# Sequence changes in a nanobody against a Chloroflexota nucleotidyltransferase domain-containing protein

The target was a nucleotidyltransferase domain-containing protein from a Chloroflexota bacterium.

Target sequence: MPMMFRFAEQRRKLLEEEFLRIAGEMRTLGAIRFWAAGDLAADRVGPDSDLDLVVVHETDAPFRHRSDFFTSHLRPTVGVRFTVYTPRELEEFEETDLFLRHSLRLSTPVEV

Starting nanobody, numbered sequentially rather than by an antibody scheme: QVQLQESGGGLVQAGGSLRLSCAASGNTSNVLLMGWYRQAPGKEREFVAGIFRGGTTHYADSVKGRFTISRDNAKNTVYLQMNSLKPEDTAVYYCAVLGLEVDARYGPESYWGQGTQVTVSS

In silico complex, binder last:
């Protein structure tokens, strides 16, 4: 079996376990909703995949600084990108999570 | 909108076996994990076992080696084979789903079954 397939399977397990751990902490951190995007959501985890999370959180922080709160409190054990929107910002995007997931399918967040 | 239907609970003597089933219906495309939790009288609900969409399994330490989780993807059904049952395993067992989308205000699990009673007599 090629070495890359073994590493990709190991990577998927790490990302799934980290998603489960993070999901258990999100309420305590004040997150309202969140979802996986990118490679995990598309079931395309490779050996270099990171966890991409979209989070809905009330905050006055500028968009580019919002992820630091989650990174510092969660201390992820894999690469994790937090893309954080306020509820009002999410309402201003299209009505469906499908649009947001498609716009993040390439692991490129929609900036506000 | 995922609905979970549990079955297979009952009364069994210590050392016996039971097999729980959980069938998921509705919009299951975003389900990442299906699993089992249990709650004994006077105790908090605790994780028992789970199986991820990709097939990876997890077990609580208290059930490792005795319980086996498996899945039939064609039926969207998860099974918990419980062997070497002990009186301490007596609880209501709940099927639960963790989706890729989580309403964190209500906890990480997106949907819960109604629960099925497992009673292990000594």
């Amino acid at each position: 079996m090629p070495m890359m397939f073994r590493f990709a399977e190991q990577r998927r397990k790490l990302l799934e376990e980290e998603f489960l751990r993070i999901a258990g902490e999100m309420r305590t951190l004040g997150a309202i909703r969140f979802w996986a995007a990118g490679d995990l959501a598309a079931d395309r985890v490779g050996p270099d995949s990171d966890l991409d999370l979209v989070v809905v959180h009330e905050t006055d922080a500028p968009f580019r600084h919002r992820s630091d709160f989650f990174t510092s409190h969660l201390r992820p054990t894999v690469g994790v990108r937090f893309t954080v929107y306020t509820p009002r910002e999410l309402e201003e995007f299209e009505e469906t999570d499908l649009f947001l997931r498609h716009s993040l399918r390439l692991s490129t967040p929609v900036e506000v | 909108q995922v609905q979970l239907q549990e079955s297979g609970g009952g009364l069994v003597q210590a050392g016996g076996s039971l097999r729980l089933s959980c069938a998921a219906s509705g919009n299951t495309s975003n389900v990442l994990l299906m699993g089992w939790y249990r709650q004994a009288p006077g105790k908090e609900r605790e994780f028992v076992a789970g199986i991820f969409r990709g097939g990876t399994t997890h077990y609580a330490d208290s059930v490792k080696g005795r319980f086996t989780i498996s899945r039939d993807n064609a039926k969207n059904t998860v099974y918990l084979q419980m062997n070497s049952l002990k009186p301490e395993d007596t609880a209501v067992y709940y099927c639960a789903v963790l989706g890729l989308e989580v309403d964190a205000r209500y906890g990480p699990e997106s949907y819960w079954g109604q629960g099925t009673q497992v009673t292990v007599s000594s």

All structures and binding outcomes described here were computed, and none was measured.

## R53Y

R53Y in CDR2 greatly reduced predicted binding relative to the parent, the best design so far and here the starting nanobody. R53 had hydrogen-bonded to the backbone of target L40 and rested against target D43. The variant could not be placed reliably on the target, perhaps because tyrosine lacks the flexible reach and positive charge that suit this acidic spot.

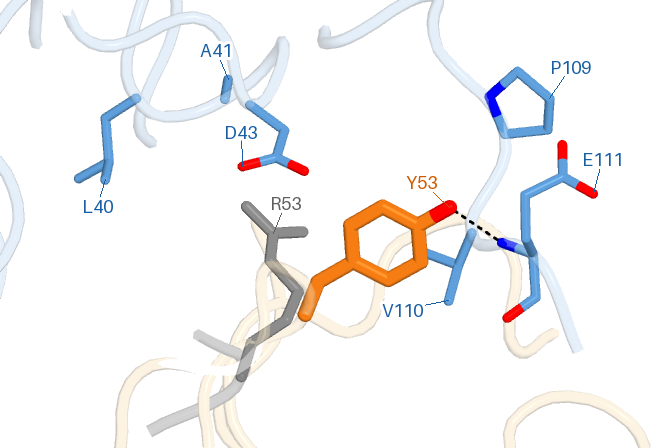
R53Y near target L40, A41 and D43, with the old side chain in gray, the new one in orange and target residues in blue. Throughout, dashed lines are the polar contacts of just the one model drawn; the text goes by what most predictions agree on, which may be fewer bonds.

## L98D

With L98D in CDR3, the nanobody was predicted to bind much more weakly. The leucine had lain against F19 and L20 on a target helix, and no dependable binding mode emerged with aspartate. Burying a charge against two hydrophobic side chains was probably too costly.

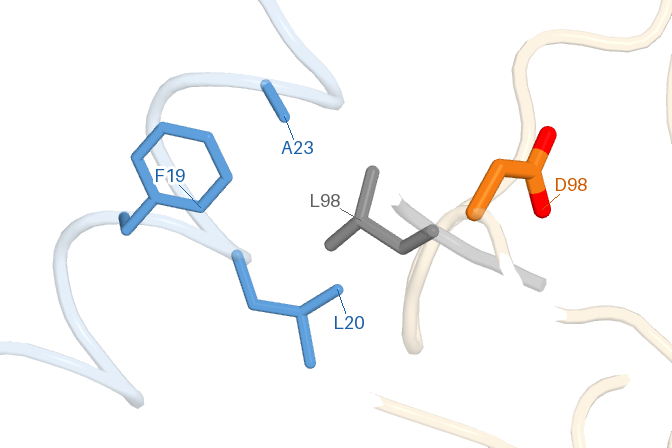
L98D overlaid on the parent's pose, with target F19, L20 and A23.

## R105N

Changing the nanobody's CDR3 residue R105 to asparagine sharply reduced predicted binding. The arginine had contacted target I32, whereas the variant's position on the target was uncertain. Arginine's long aliphatic stem may have offered a packing surface that the short, polar asparagine could not.

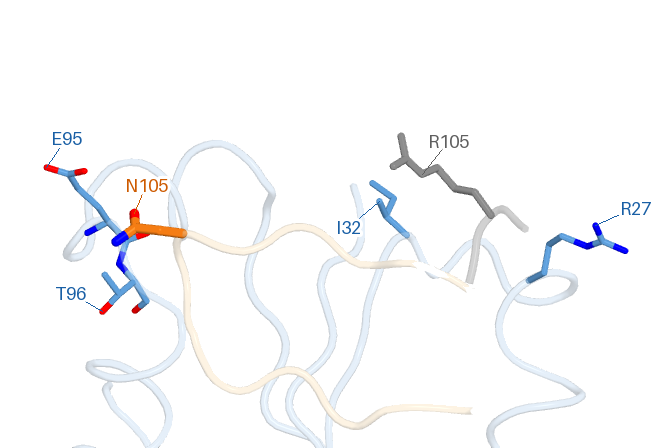
R105N superimposed on the parent's pose, beside target R27, I32, E95 and T96.

## G55D

The CDR2 variant G55D was predicted to bind more weakly. G55 had only grazed target R12, and the variant gave no reliable complex. So marginal a contact did not explain the loss, although the loop may have needed glycine's backbone freedom.

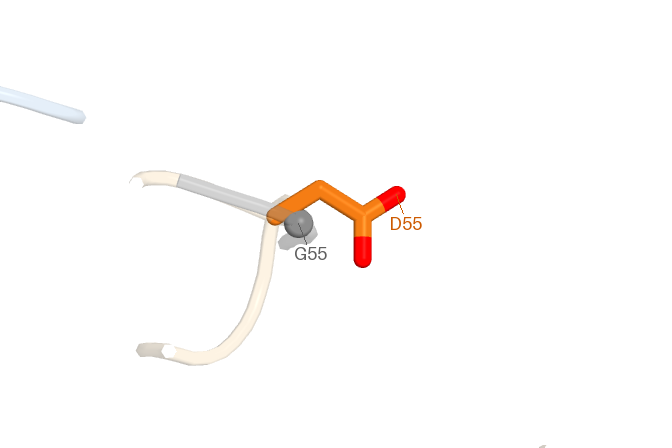
G55D, with the variant laid over the parent's pose.

## E101V

Predicted binding was reduced by E101V in CDR3. The glutamate had packed against target W35 and formed a salt bridge with target R101. Valine cannot pair with arginine, which may be why the variant lacked a well-defined placement. The starting nanobody remained the parent.

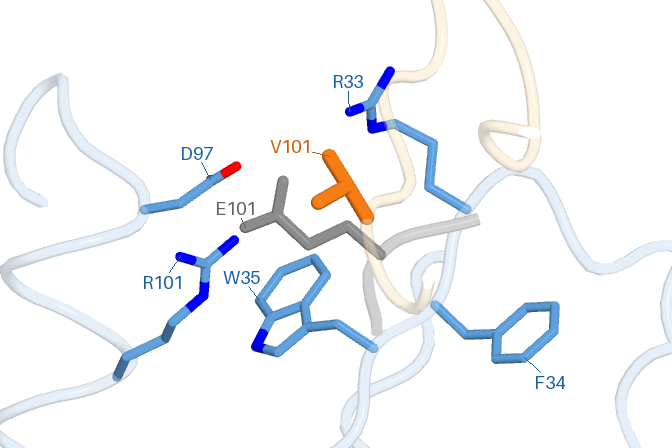
E101V overlaid on the parent's pose, near target R33, W35 and R101.

## L33Y and A104L

Together, L33Y in CDR1 and A104L in CDR3 improved predicted binding, and both were carried forward. Y33 lay against target L20, as leucine had. L104 kept alanine's backbone hydrogen bond with target I32 and its contacts with M26, A31 and F34, while adding packing against R27 and I32.

Elsewhere, nanobody L98 reached target A23, and nanobody R53 came close to the like-charged target R12. Fuller occupation of the largely hydrophobic site around position 104 was a plausible source of the gain, but neither change was tested alone.

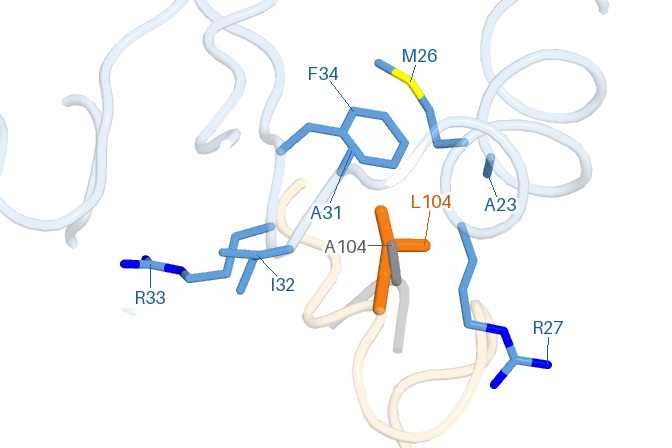
A104L among target M26, R27, A31, I32 and F34.

## L32G and V102I

The variant combining L32G in CDR1 with V102I in CDR3 was predicted to bind far more weakly than the new parent. L32 had contacted target E16 and F19, while V102 had touched target F19 and F34 and hydrogen-bonded to the F34 backbone. No trustworthy complex was obtained. Glycine may have left a gap, or isoleucine may have crowded the paired backbones.

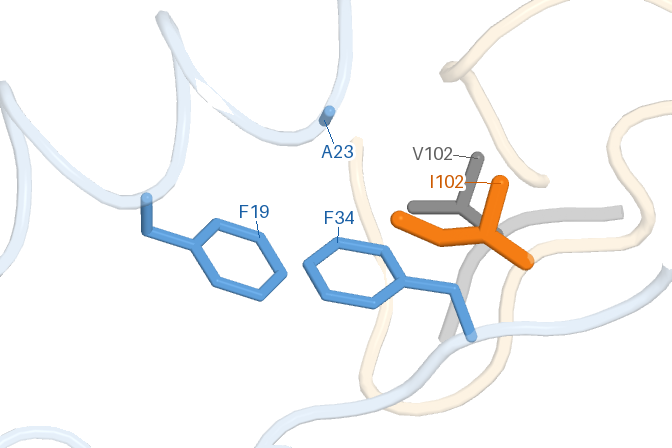
V102I beside target F19, A23 and F34.

## H58Q and L100S

H58Q in CDR2, made with L100S in CDR3, reduced predicted binding. H58 had packed against and hydrogen-bonded to target E17, whereas Q58 merely brushed target L20. S100 preserved the backbone hydrogen bond with target A36 but lost leucine's packing against A36 and L40. Nanobody L32 also lost contact with target E16, and R53 no longer lay near target R12. Either the missing hydrogen bond or the smaller hydrophobic surface could have been responsible.

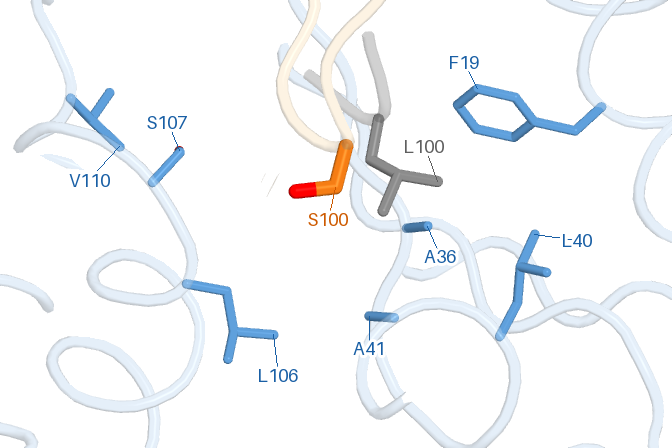
L100S with target F19, A36, L40 and A41.

## R105V and Y106Q

Weaker binding was predicted for the adjacent CDR3 changes R105V and Y106Q. In this parent, nanobody R105 made only glancing contact with target R27 and I32, and its valine replacement formed a backbone hydrogen bond to R27. Position 106 scarcely reached R27 as either tyrosine or glutamine. These contacts did not account for the decline.

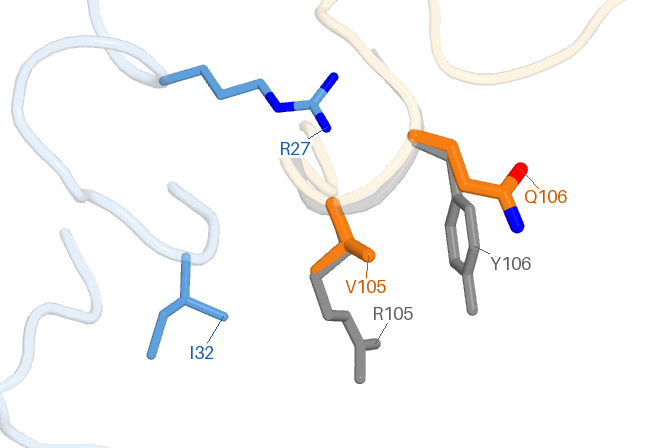
R105V and Y106Q next to target R27 and I32.

## P108N

P108N in CDR3 greatly improved predicted binding and joined L33Y and A104L in the parent. Proline had rested on target A23, whereas asparagine hydrogen-bonded to target R27. Nanobody L100 gained contact with target F19, and E109 with target A23. Meanwhile, L104 stopped packing against target I32, and nanobody R105 approached the like-charged target R33. The amide probably suited the arginine, and removing proline's constraint may have let the loop settle more favorably.

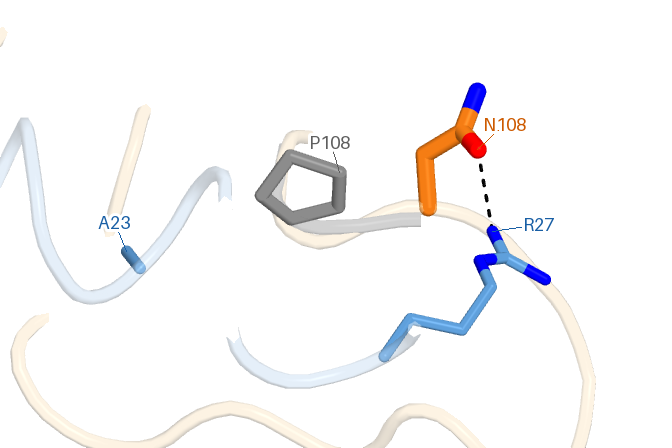
P108N with target A23 and R27.

## G54L

The nanobody carrying G54L in CDR2 was predicted to bind much more weakly. Glycine had lightly touched target R12 and E16. Leucine packed against R12, and nanobody L104 regained its packing with target I32, but R53 lost its hydrogen bond to the target L40 backbone. The added bulk may have displaced this neighboring anchor, in keeping with the result for R53Y.

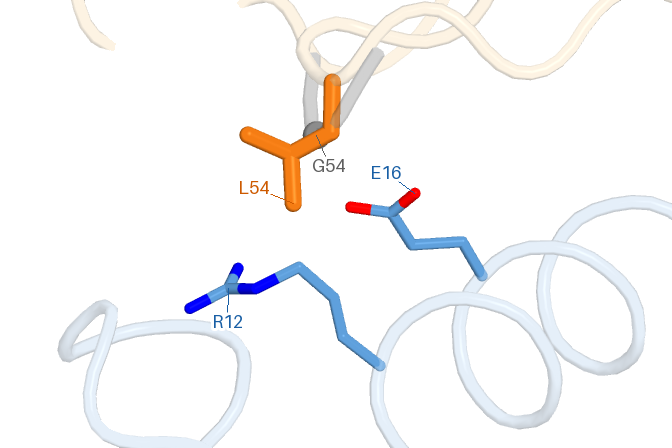
G54L facing target R12 and E16.

## F52L and T56L

Predicted binding was strongly reduced by the CDR2 pair F52L and T56L. F52 had spanned target E16, E17 and L20, of which L52 retained only E16. L56 kept threonine's contact with target K13 and added E17, while nanobody H58 ceased to pack against E17. Loss of the broad aromatic face was a likely cause, though interference from L56 could not be excluded.

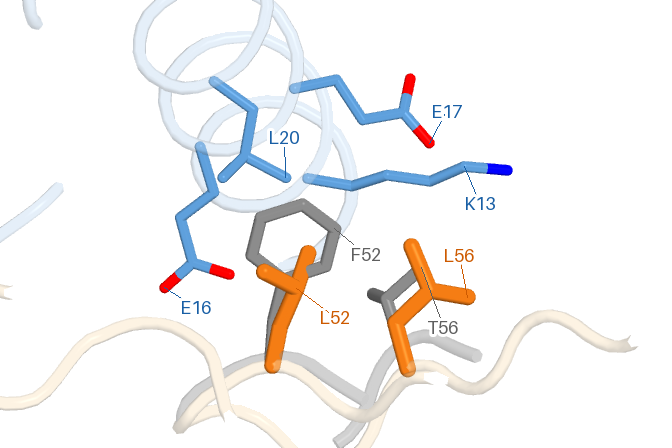
F52L and T56L alongside target K13, E16, E17 and L20.

## L100I and L104P

Introducing L100I and L104P into CDR3 gave a large reduction in predicted binding. In the parent, nanobody L100 had contacted target F19, A36 and L40, and L104 had contacted target M26, R27, A31 and F34. Their backbones had hydrogen-bonded to target A36 and I32, respectively. The variant had no convincing placement. Proline, which lacks a backbone NH, may have disrupted this pairing, but isoleucine's branching could also have contributed.

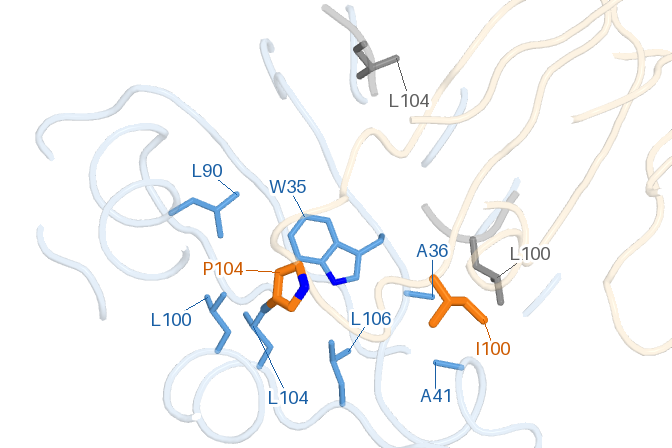
Nanobody changes L100I and L104P, with target residues including W35, A36 and A41.

## L98D and L100M

The CDR3 variant with L98D and L100M was predicted to bind far more weakly. L98 had covered target F19, L20 and A23, and L100 had covered target F19, A36 and L40. The new complex was too uncertain for contacts to be assigned. Because L98D alone had caused a large loss earlier, it probably sufficed here, leaving methionine's effect unknown.

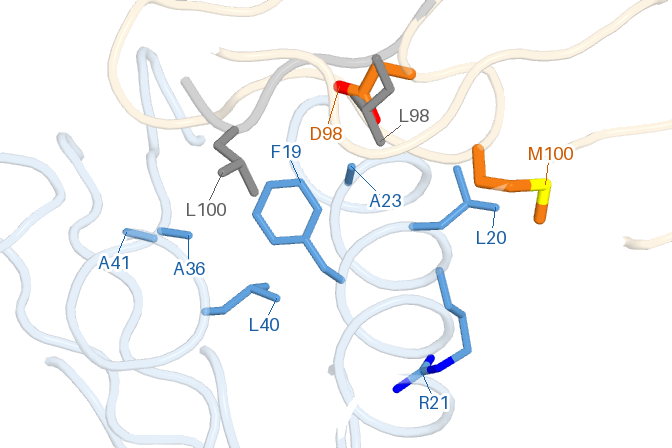
L98D and L100M superimposed on the parent's pose, with target F19, L20, A23, A36 and L40.

## M34V

With M34V in CDR1, the nanobody was predicted to bind more tightly, and this variant became the parent. Neither residue made a consistent contact with the target, so the contacts offered no explanation. This position usually points into the nanobody core, where valine might have altered the support for CDR1.

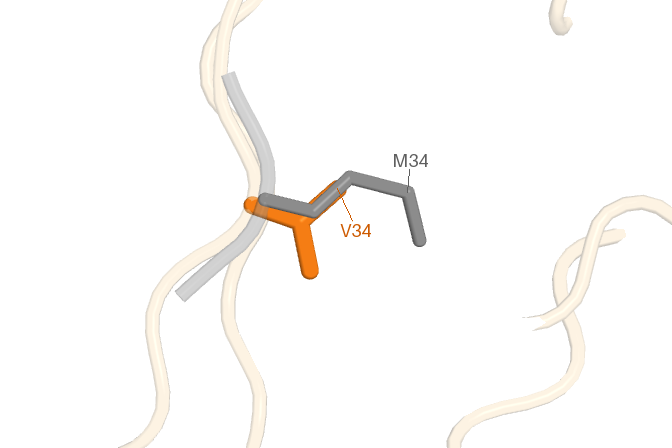
M34V in the nanobody.

## D103Y

D103Y in CDR3 greatly reduced predicted binding. Aspartate had lain against target R33, and tyrosine kept that contact and added a hydrogen bond. Nanobody L104 regained packing with target I32, E109 exchanged its contact with target A23 for a salt bridge to R27, and nanobody R105 was no longer near target R33. These mostly favorable-looking shifts did not explain the outcome, although removing a negative charge beside R33 may have mattered.

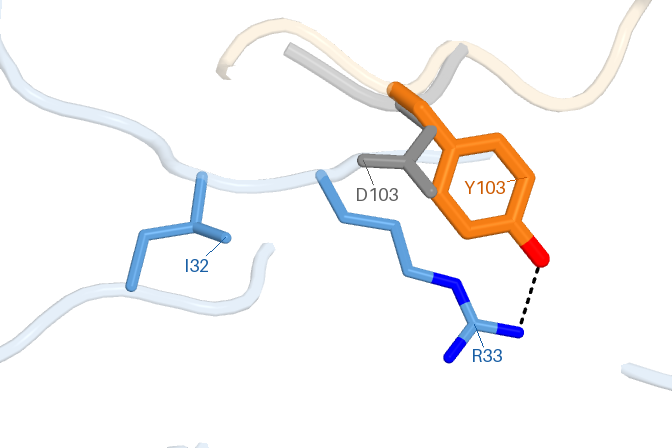
D103Y beside target I32 and R33.

## Final design

The best design carried L33Y, M34V, A104L and P108N. It was predicted to bind much more tightly than the starting nanobody, with a confidently modelled interface.

Final sequence: QVQLQESGGGLVQAGGSLRLSCAASGNTSNVLYVGWYRQAPGKEREFVAGIFRGGTTHYADSVKGRFTISRDNAKNTVYLQMNSLKPEDTAVYYCAVLGLEVDLRYGNESYWGQGTQVTVSS

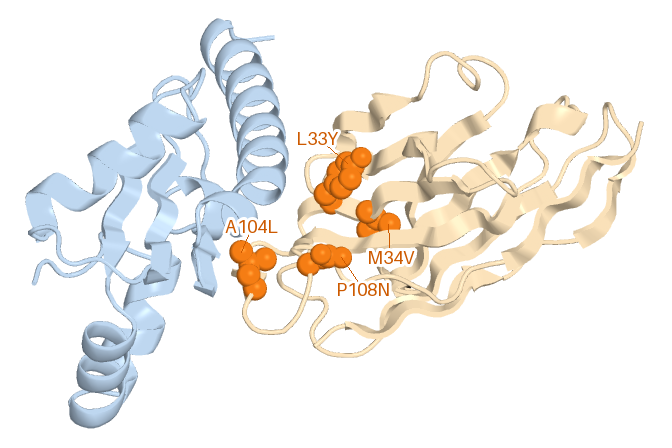
The final complex, with the target in pale blue, the nanobody in pale orange and side chains that differ from the start as orange spheres.

## What the predictions favored

The predictions favored a CDR3 whose backbone at positions 100, 102 and 104 paired with target A36, F34 and I32. Hydrophobic side chains accompanied this pairing: nanobody L100 and V102 lay along it, and L104 occupied the site by target M26 and F34. Nanobody L32, Y33, F52 and L98 supplied aliphatic or aromatic cover for the target helix around F19 and L20. Away from the contacts, valine was preferred to methionine at nanobody position 34.

Around this center, the favored residues were polar partners for the target's charges. In the final model, nanobody R53 engaged target D43 and the L40 backbone, H58 bonded to target E17, and N108 bonded to target R27. Nanobody E101 formed salt bridges with target R33 and R105, while D103 lay against R33.

The predictions argued against placing a negative charge at nanobody position 98, replacing the glycines at 54 and 55, or giving up the charged side chains at 53, 101, 103 and 105. Paired changes also suggested avoiding smaller side chains at 32, 52 and 100, and proline at 104. Extra contacts alone did not ensure tighter predicted binding, and the favored changes all left the backbone pairing and polar anchors in place.